# Reshaping a nanobody against an archaeal DUF72 protein

The target is a DUF72 domain-containing protein from Archaea: MMGRMEIKVGCCGFPVGKSRYYRNFRLVEVNTTFYKYPRLTLMEKWRREAPEDFEFTVKANREITHLNKMDPEKSTRAIDKVVEICKKLRTRIVLLQTPASYKPSLPNIEKVGKILGIFIEKGIQPVYESRGEDWYKNEAPRLLRMKLKELDVPHVVDPLKYRPVYVGEVGYFRLHGLGKRMYRYDYSPEEHNEILRAIKNMNLKTAYILFNNIYMYSDALEFLDILQK

The starting nanobody, numbered sequentially along its chain: QVQLVESGGGLVQAGGSLRLSCAASGSISRSDIMGWYRQAPGKQRELVAAIINSRATLYADSVKGRFTISRDNAKNTVYLQMNSLKPGDTAVYYCNLDSGEYPNSPDYWGQGTQVTVSS

In silico complex, binder last:
Amino acid sequence: MMGRMEIKVGCCGFPVGKSRYYRNFRLVEVNTTFYKYPRLTLMEKWRREAPEDFEFTVKANREITHLNKMDPEKSTRAIDKVVEICKKLRTRIVLLQTPASYKPSLPNIEKVGKILGIFIEKGIQPVYESRGEDWYKNEAPRLLRMKLKELDVPHVVDPLKYRPVYVGEVGYFRLHGLGKRMYRYDYSPEEHNEILRAIKNMNLKTAYILFNNIYMYSDALEFLDILQK
Amino acid sequence: QVQLVESGGGLVQAGGSLRLSCAASGSISRSDIMGWYRQAPGKQRELVAAIINSRATLYADSVKGRFTISRDNAKNTVYLQMNSLKPGDTAVYYCNLDSGEYPNSPDYWGQGTQVTVSS
Repeated sequence: MMGRMEIKVGCCGFPVGKSRYYRNFRLVEVNTTFYKYPRLTLMEKWRREAPEDFEFTVKANREITHLNKMDPEKSTRAIDKVVEICKKLRTRIVLLQTPASYKPSLPNIEKVGKILGIFIEKGIQPVYESRGEDWYKNEAPRLLRMKLKELDVPHVVDPLKYRPVYVGEVGYFRLHGLGKRMYRYDYSPEEHNEILRAIKNMNLKTAYILFNNIYMYSDALEFLDILQK
Repeated sequence: QVQLVESGGGLVQAGGSLRLSCAASGSISRSDIMGWYRQAPGKQRELVAAIINSRATLYADSVKGRFTISRDNAKNTVYLQMNSLKPGDTAVYYCNLDSGEYPNSPDYWGQGTQVTVSS
């Protein structure tokens, strides 16, 4: 059963030195790109120093998702900068995460669709993470589903809290810790197994599992150990 | 099981109107997403309009202001009123139902009805 679904496990950012990280993992979500536009020469260096089979995913800059609030006209240059970073890292996947203040509405869902469409046109597969409970209430889940399904864009969730409104052959999951102390959380063995069960029920060809909590290095290692059993 | 039966297609002159109907039977919920897709020769199938709970609607940009989707929950029937038709609207129109119950839930499709808009 597990041999039919590829599960890729990593962390949001490098929690330890890169050489140590590469010994255990073949995936990282680059999060420094959310806060700044790293020099392209540095991104080239990262790609060159990483194992050939190592995969970088990129978190889109907050200028697109937080400052410009997914406005495609305001975001043209920001998108181009992110795309160039993705090219240097040979990235296949870009994460777009909007803040909880970005509420579900038809205009906002249309903006989401336009930004995602631009990344698709530029040859990079986007994945979309909505934040806030309002995205899981009323008609919002179905409206978002219609847009994401039209574009074949995975909905990114914490699988211990929500089910995605849409997945295709690829799923992308981010673990932020549970409870009121988001990020300050250490997952139990039972919770690791619950993550695995939730993902298996979706019949994915490929699942990306990214830990984003303080103990993400040890939790990601523990999750890898469960997959080897 | 869900079955979808379209009707109302045909030949119409540019500028004319048609009303498509899609009767749904089987295990149908008011929260199901229902809609219309179309496929012109040599092109991919595209969304035209969708409706959720008889209230929330979505339209393709190419049909906004000309097409109206509506739903009669008592009859489990969705309608597409097509006004100001253009030759570019020529396509096979398919009714679609998506429960959205699971992230990867399959769709149900009708067999399609031909709409031909002559210049």

Every structure here is computed, and every effect on binding is a judgment from a modelled interface rather than a measurement.

## CDR3 and CDR1

Problem: Does changing proline 103 to alanine and aspartate 107 to glutamate improve the nanobody's affinity?

Solution: No, predicted affinity drops. Pro103 packs against target Pro164, Tyr166 and Val167, with backbone hydrogen bonds to Arg145 and Val167. Alanine keeps only the Tyr166 packing and bonds to the Pro164 backbone instead. Glu107 preserves the salt bridge to target Lys149, so the lost proline is the likelier culprit.

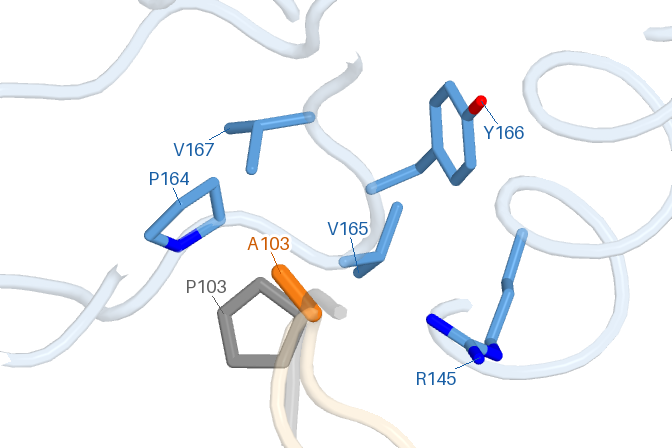
Proline 103 to alanine near target Arg145 and Pro164 through Val167, with the old side chain gray, the new one orange and target residues blue. These views use one predicted model apiece and draw its polar contacts as dashes; the description keeps to bonds found in a majority of the models.

Problem: Does changing arginine 30 to serine and isoleucine 33 to proline make a weaker binder?

Solution: Yes, it is predicted to be weaker, and the mutant has no reliable docked position. In CDR1, Arg30 makes no consistent contact, while Ile33 rests on target Arg142 and Met146. Proline may disturb that packing or the backbone, though the two changes can't be separated.

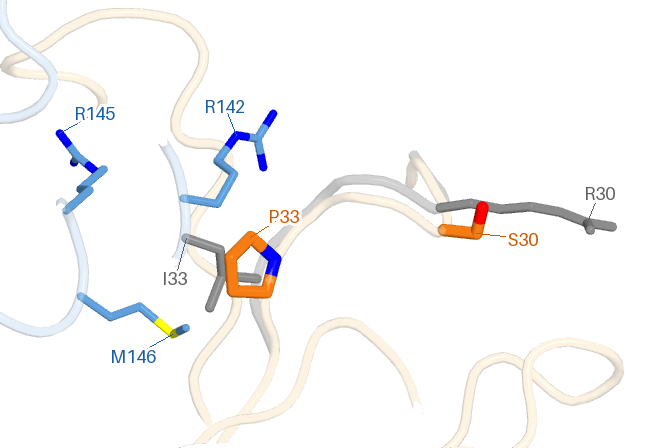
Isoleucine 33 to proline and arginine 30 to serine, with target Arg142, Arg145 and Met146.

Problem: Does changing aspartate 98 to tyrosine affect binding?

Solution: It seems to: predicted binding weakens sharply. Asp98, in CDR3, forms salt bridges with target Arg145 and Lys149. A bulky, neutral ring can form neither, and the mutant cannot be placed with confidence.

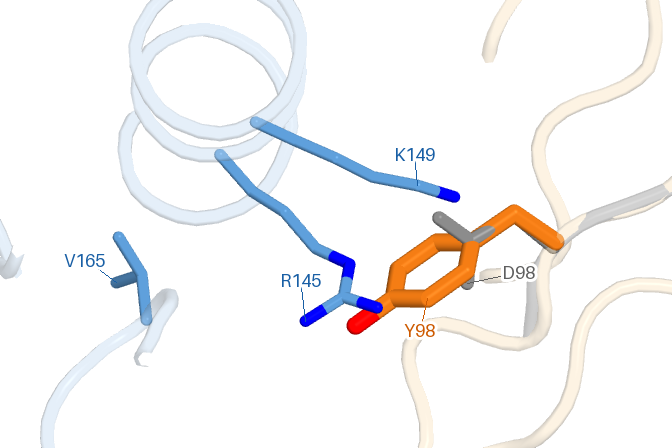
Aspartate 98 to tyrosine, laid onto the earlier design's pose, with target Arg145, Lys149 and Val165.

Problem: Would changing aspartate 98 to glutamate leave binding unaffected?

Solution: No, binding is expected to fall steeply, and again the pose is uncertain. Glutamate keeps the negative charge but is one carbon longer, which suggests that reach also matters beside target Arg145 and Lys149.

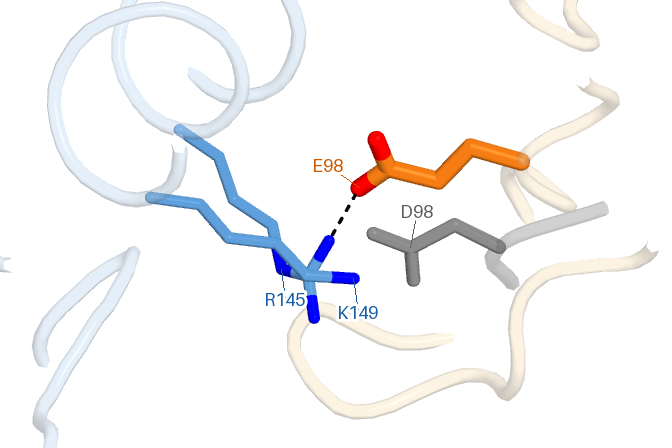
Aspartate 98 to glutamate, with target Arg145 and Lys149.

## CDR2 and the neighboring loops

Problem: Does changing alanine 56 to leucine and asparagine 104 to phenylalanine make the binder less effective?

Solution: No, it is predicted to be about equally effective, and the starting design stays. In CDR2, Leu56 adds target Leu143 to alanine's contact with Glu139. In CDR3, Phe104 trades a hydrogen bond to the target's Met202 backbone for packing on Asn201 and Met202, while Pro103 loses its bond to target Val167. Gains and losses may cancel.

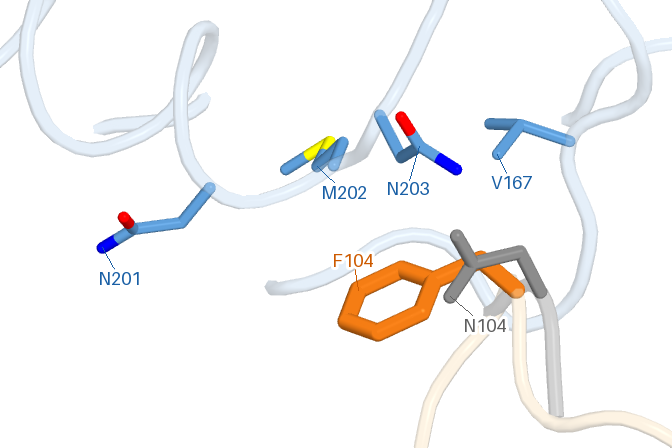
Asparagine 104 to phenylalanine, with target Val167, Asn201, Met202 and Asn203.

Problem: Does changing serine 31 to glutamine and arginine 55 to glycine improve affinity?

Solution: Yes, predicted affinity improves, and this becomes the best design so far. Gln31 keeps serine's backbone hydrogen bond to target Arg142, and glycine removes an arginine that only grazes target Glu139. Nearby, binder Ser54 gains a hydrogen bond to Glu139 and Ile52 reaches target Met146. Glycine may let CDR2 settle, but neither change is tested alone.

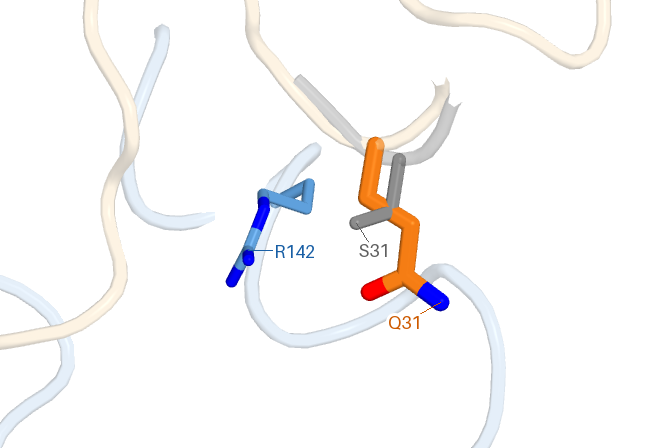
Serine 31 to glutamine, with target Arg142.

Problem: Does changing serine 105 to glutamine weaken the binder?

Solution: Yes, modelled binding is weaker, so the serine stays. Both residues merely brush target Arg145 from CDR3, and binder Glu101 even gains a backbone hydrogen bond to target Arg163. The contacts don't explain the drop.

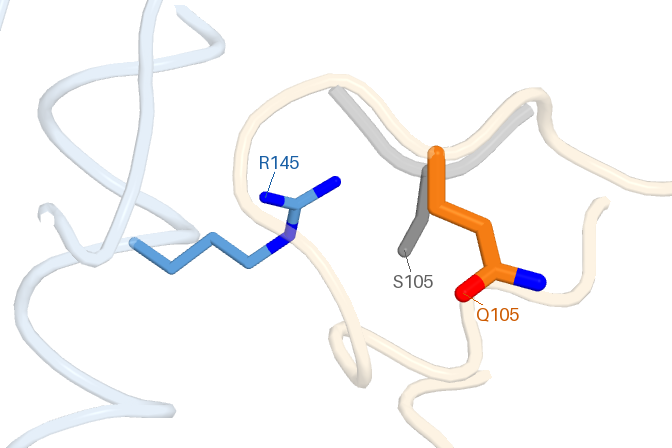
Serine 105 to glutamine, with target Arg145.

Problem: Does changing leucine 58 to phenylalanine have an effect on binding?

Solution: Apparently so: predicted binding weakens. Leu58, in CDR2, lies against target Met146 and Lys147. Phenylalanine keeps Met146 and reaches target Leu106 and Leu143, but gives up Lys147. The rigid ring may fit this helical surface less well, despite its greasy new neighbors.

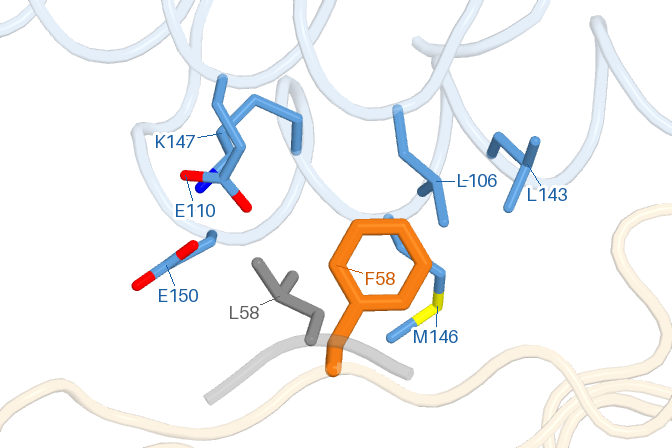
Leucine 58 to phenylalanine, with target Leu106, Leu143, Met146 and Lys147 among the residues drawn.

Problem: Is it true that changing threonine 57 to serine would leave binding as it is?

Solution: No, predicted binding rises greatly, making this the best design so far. Either residue has only a glancing contact with target Leu106. Elsewhere, binder Asn53 gains a hydrogen bond to target Arg142 and Glu101 a backbone bond to target Arg163, while Ile52 and Tyr102 lose some packing. Removing a methyl group may let CDR2 adjust, but direct contacts don't account for the gain.

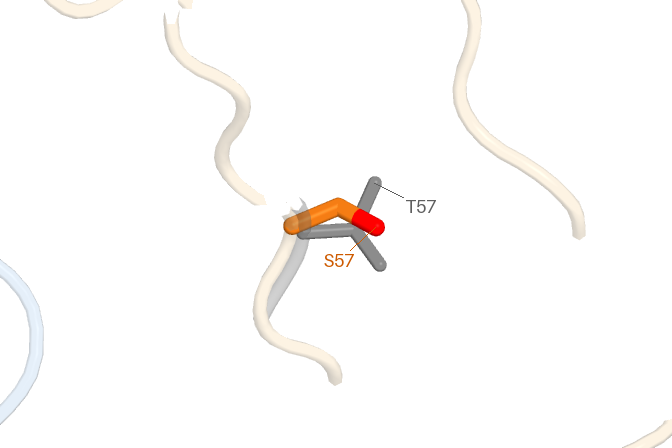
Threonine 57 to serine, with no target residue close enough to draw.

## CDR3 and the target's loop

Problem: Does changing proline 103 to glutamine render the binder less effective?

Solution: Yes, far less effective in the prediction. Gln103 keeps the backbone hydrogen bond to target Arg145, but loses the packing on Pro164, Tyr166 and Val167. As with alanine, its backbone pairs with Pro164 in place of Val167. Proline's compact, rigid ring probably both fills this spot and holds CDR3 in register.

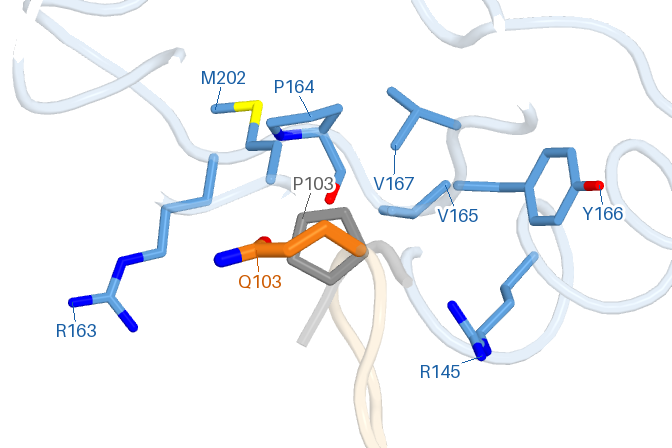
Proline 103 to glutamine, with target Arg145, Arg163 through Val167, and Met202.

Problem: Is affinity improved by changing alanine 56 to lysine and glutamate 101 to leucine?

Solution: Yes, computed affinity improves, and both changes join the best design so far. Ala56 only skims the target, whereas lysine packs along its Leu106, Glu139 and Leu143 and forms a salt bridge with Glu139. A greasy stem with a positive tip suits that mixed patch. Leu101 keeps the backbone bond to target Arg163. The contacts point to lysine, though leucine may contribute.

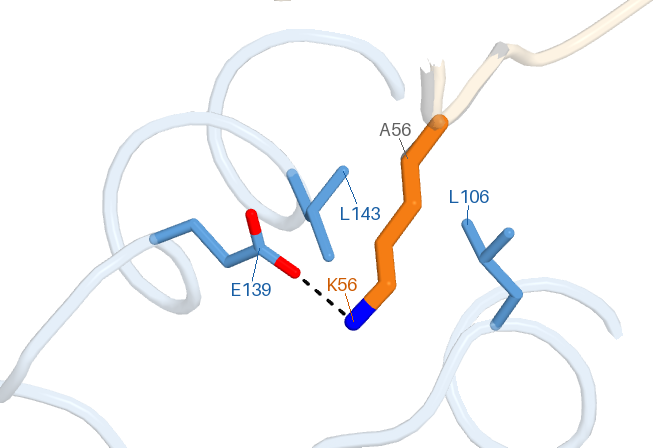
Alanine 56 to lysine, with target Leu106, Glu139 and Leu143.

Problem: In this updated design, does changing aspartate 98 to glutamate make a weaker binder?

Solution: Yes, a much weaker one is predicted. This time both salt bridges, to target Arg145 and Lys149, are visibly intact. But binder Ile33 loses target Arg145, Ile52 loses Met146, and Pro103 loses its backbone bond to Val167. The longer side chain seems to keep its partners at the expense of the surrounding fit.

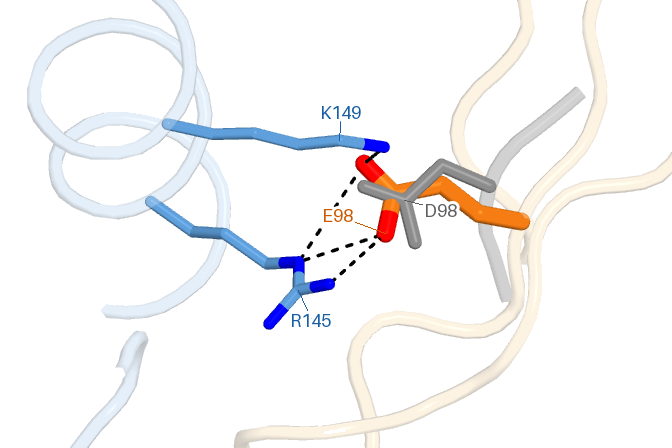
Aspartate 98 to glutamate, with target Arg145 and Lys149.

## Across the three CDRs

Problem: Does changing serine 54 to tyrosine and proline 103 to tryptophan affect binding?

Solution: It seems to: predicted binding falls sharply, and no dependable pose emerges. Large rings replace a serine that hydrogen-bonds to target Glu139 and the proline nestled against the target's loop. Either could hurt, though glutamine has already shown how sensitive position 103 is.

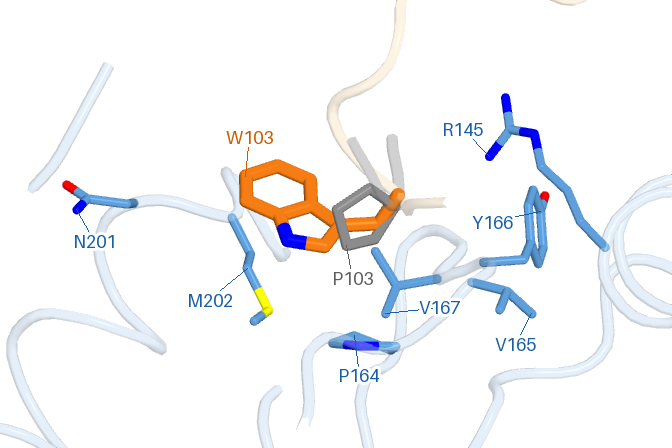
Proline 103 to tryptophan, with target Arg145, Pro164 through Val167, Asn201 and Met202.

Problem: Would binding be unaffected by changing isoleucine 33 to glutamate and asparagine 96 to aspartate?

Solution: No, a large drop is expected. Ile33 packs on target Arg142, Arg145 and Met146, while glutamate keeps only Met146 and forms no salt bridge. Binder Gln31, Ile52 and Asn53 also lose contacts with Arg142. Position 96, in CDR3, hardly meets target Lys149 either way. The arginines' stems probably favor a hydrophobic neighbor, although Asp96 may share the blame.

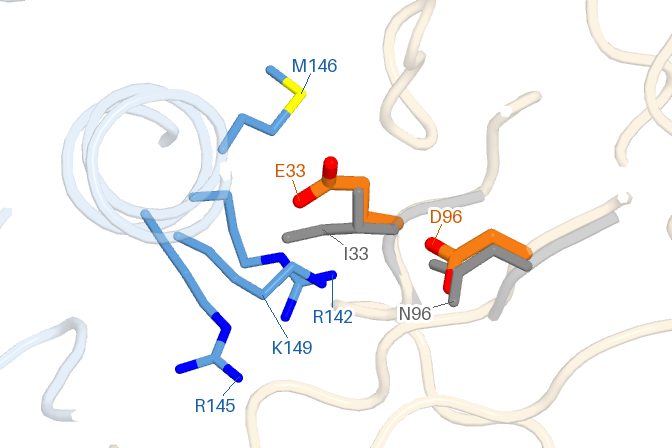
Isoleucine 33 to glutamate and asparagine 96 to aspartate, with target Arg142, Arg145, Met146 and Lys149.

Problem: Does changing lysine 56 to phenylalanine and tyrosine 102 to tryptophan make the binder less effective?

Solution: Yes, it is modelled as much less effective. Phe56 covers the same target residues as lysine but cannot form the Glu139 salt bridge. Trp102 keeps the backbone bond to target Arg145 and adds packing on Arg163, while binder Ile33 and Ile52 each lose a contact. Lost charge, added bulk or both could be responsible.

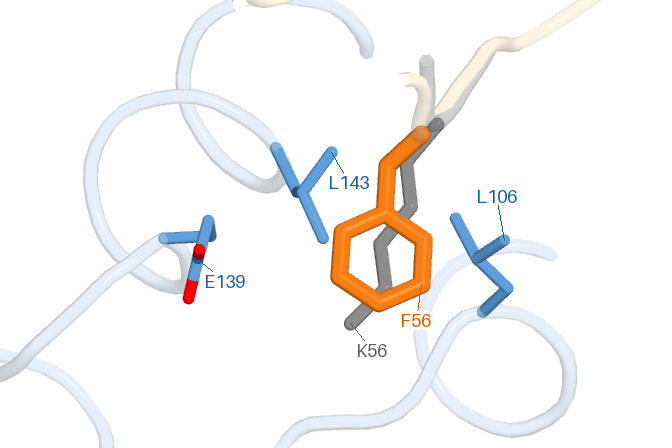
Lysine 56 to phenylalanine, with target Leu106, Glu139 and Leu143.

## What this target wants

The best design overall carries serine 31 to glutamine, arginine 55 to glycine, alanine 56 to lysine, threonine 57 to serine and glutamate 101 to leucine. It is predicted to bind far better than the starting nanobody, with a confidently modelled interface.

Its sequence is: QVQLVESGGGLVQAGGSLRLSCAASGSISRQDIMGWYRQAPGKQRELVAAIINSGKSLYADSVKGRFTISRDNAKNTVYLQMNSLKPGDTAVYYCNLDSGLYPNSPDYWGQGTQVTVSS

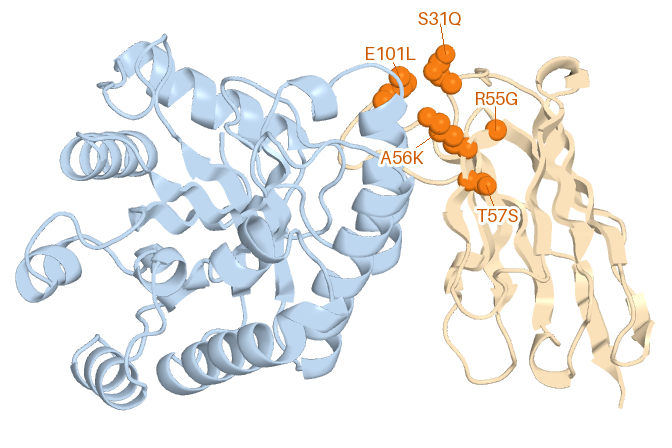
The final complex, with the target pale blue, the binder pale orange and side chains that differ from the start as orange spheres.

In CDR3, the predictions favor a short acid, Asp98, between target Arg145 and Lys149, with binder Asp107 also pairing with Lys149. They favor proline at 103, against the target loop from Arg163 to Val167, and serine over glutamine at 105.

Along the target helix bearing Arg142 and Met146, the favored design uses aliphatic Ile33, Ile52 and Leu58 for packing, while its Gln31 and Asn53 hydrogen-bond to Arg142. Its Ser54 and positively charged Lys56 engage target Glu139. Serine at 57 gives the only predicted gain traced to a single change.

The predictions argue against lengthening Asp98, replacing Pro103, or putting proline or an acid at 33, though those last two come only from paired changes. They also discourage extra bulk: no mutant that introduces an aromatic ring improves predicted binding.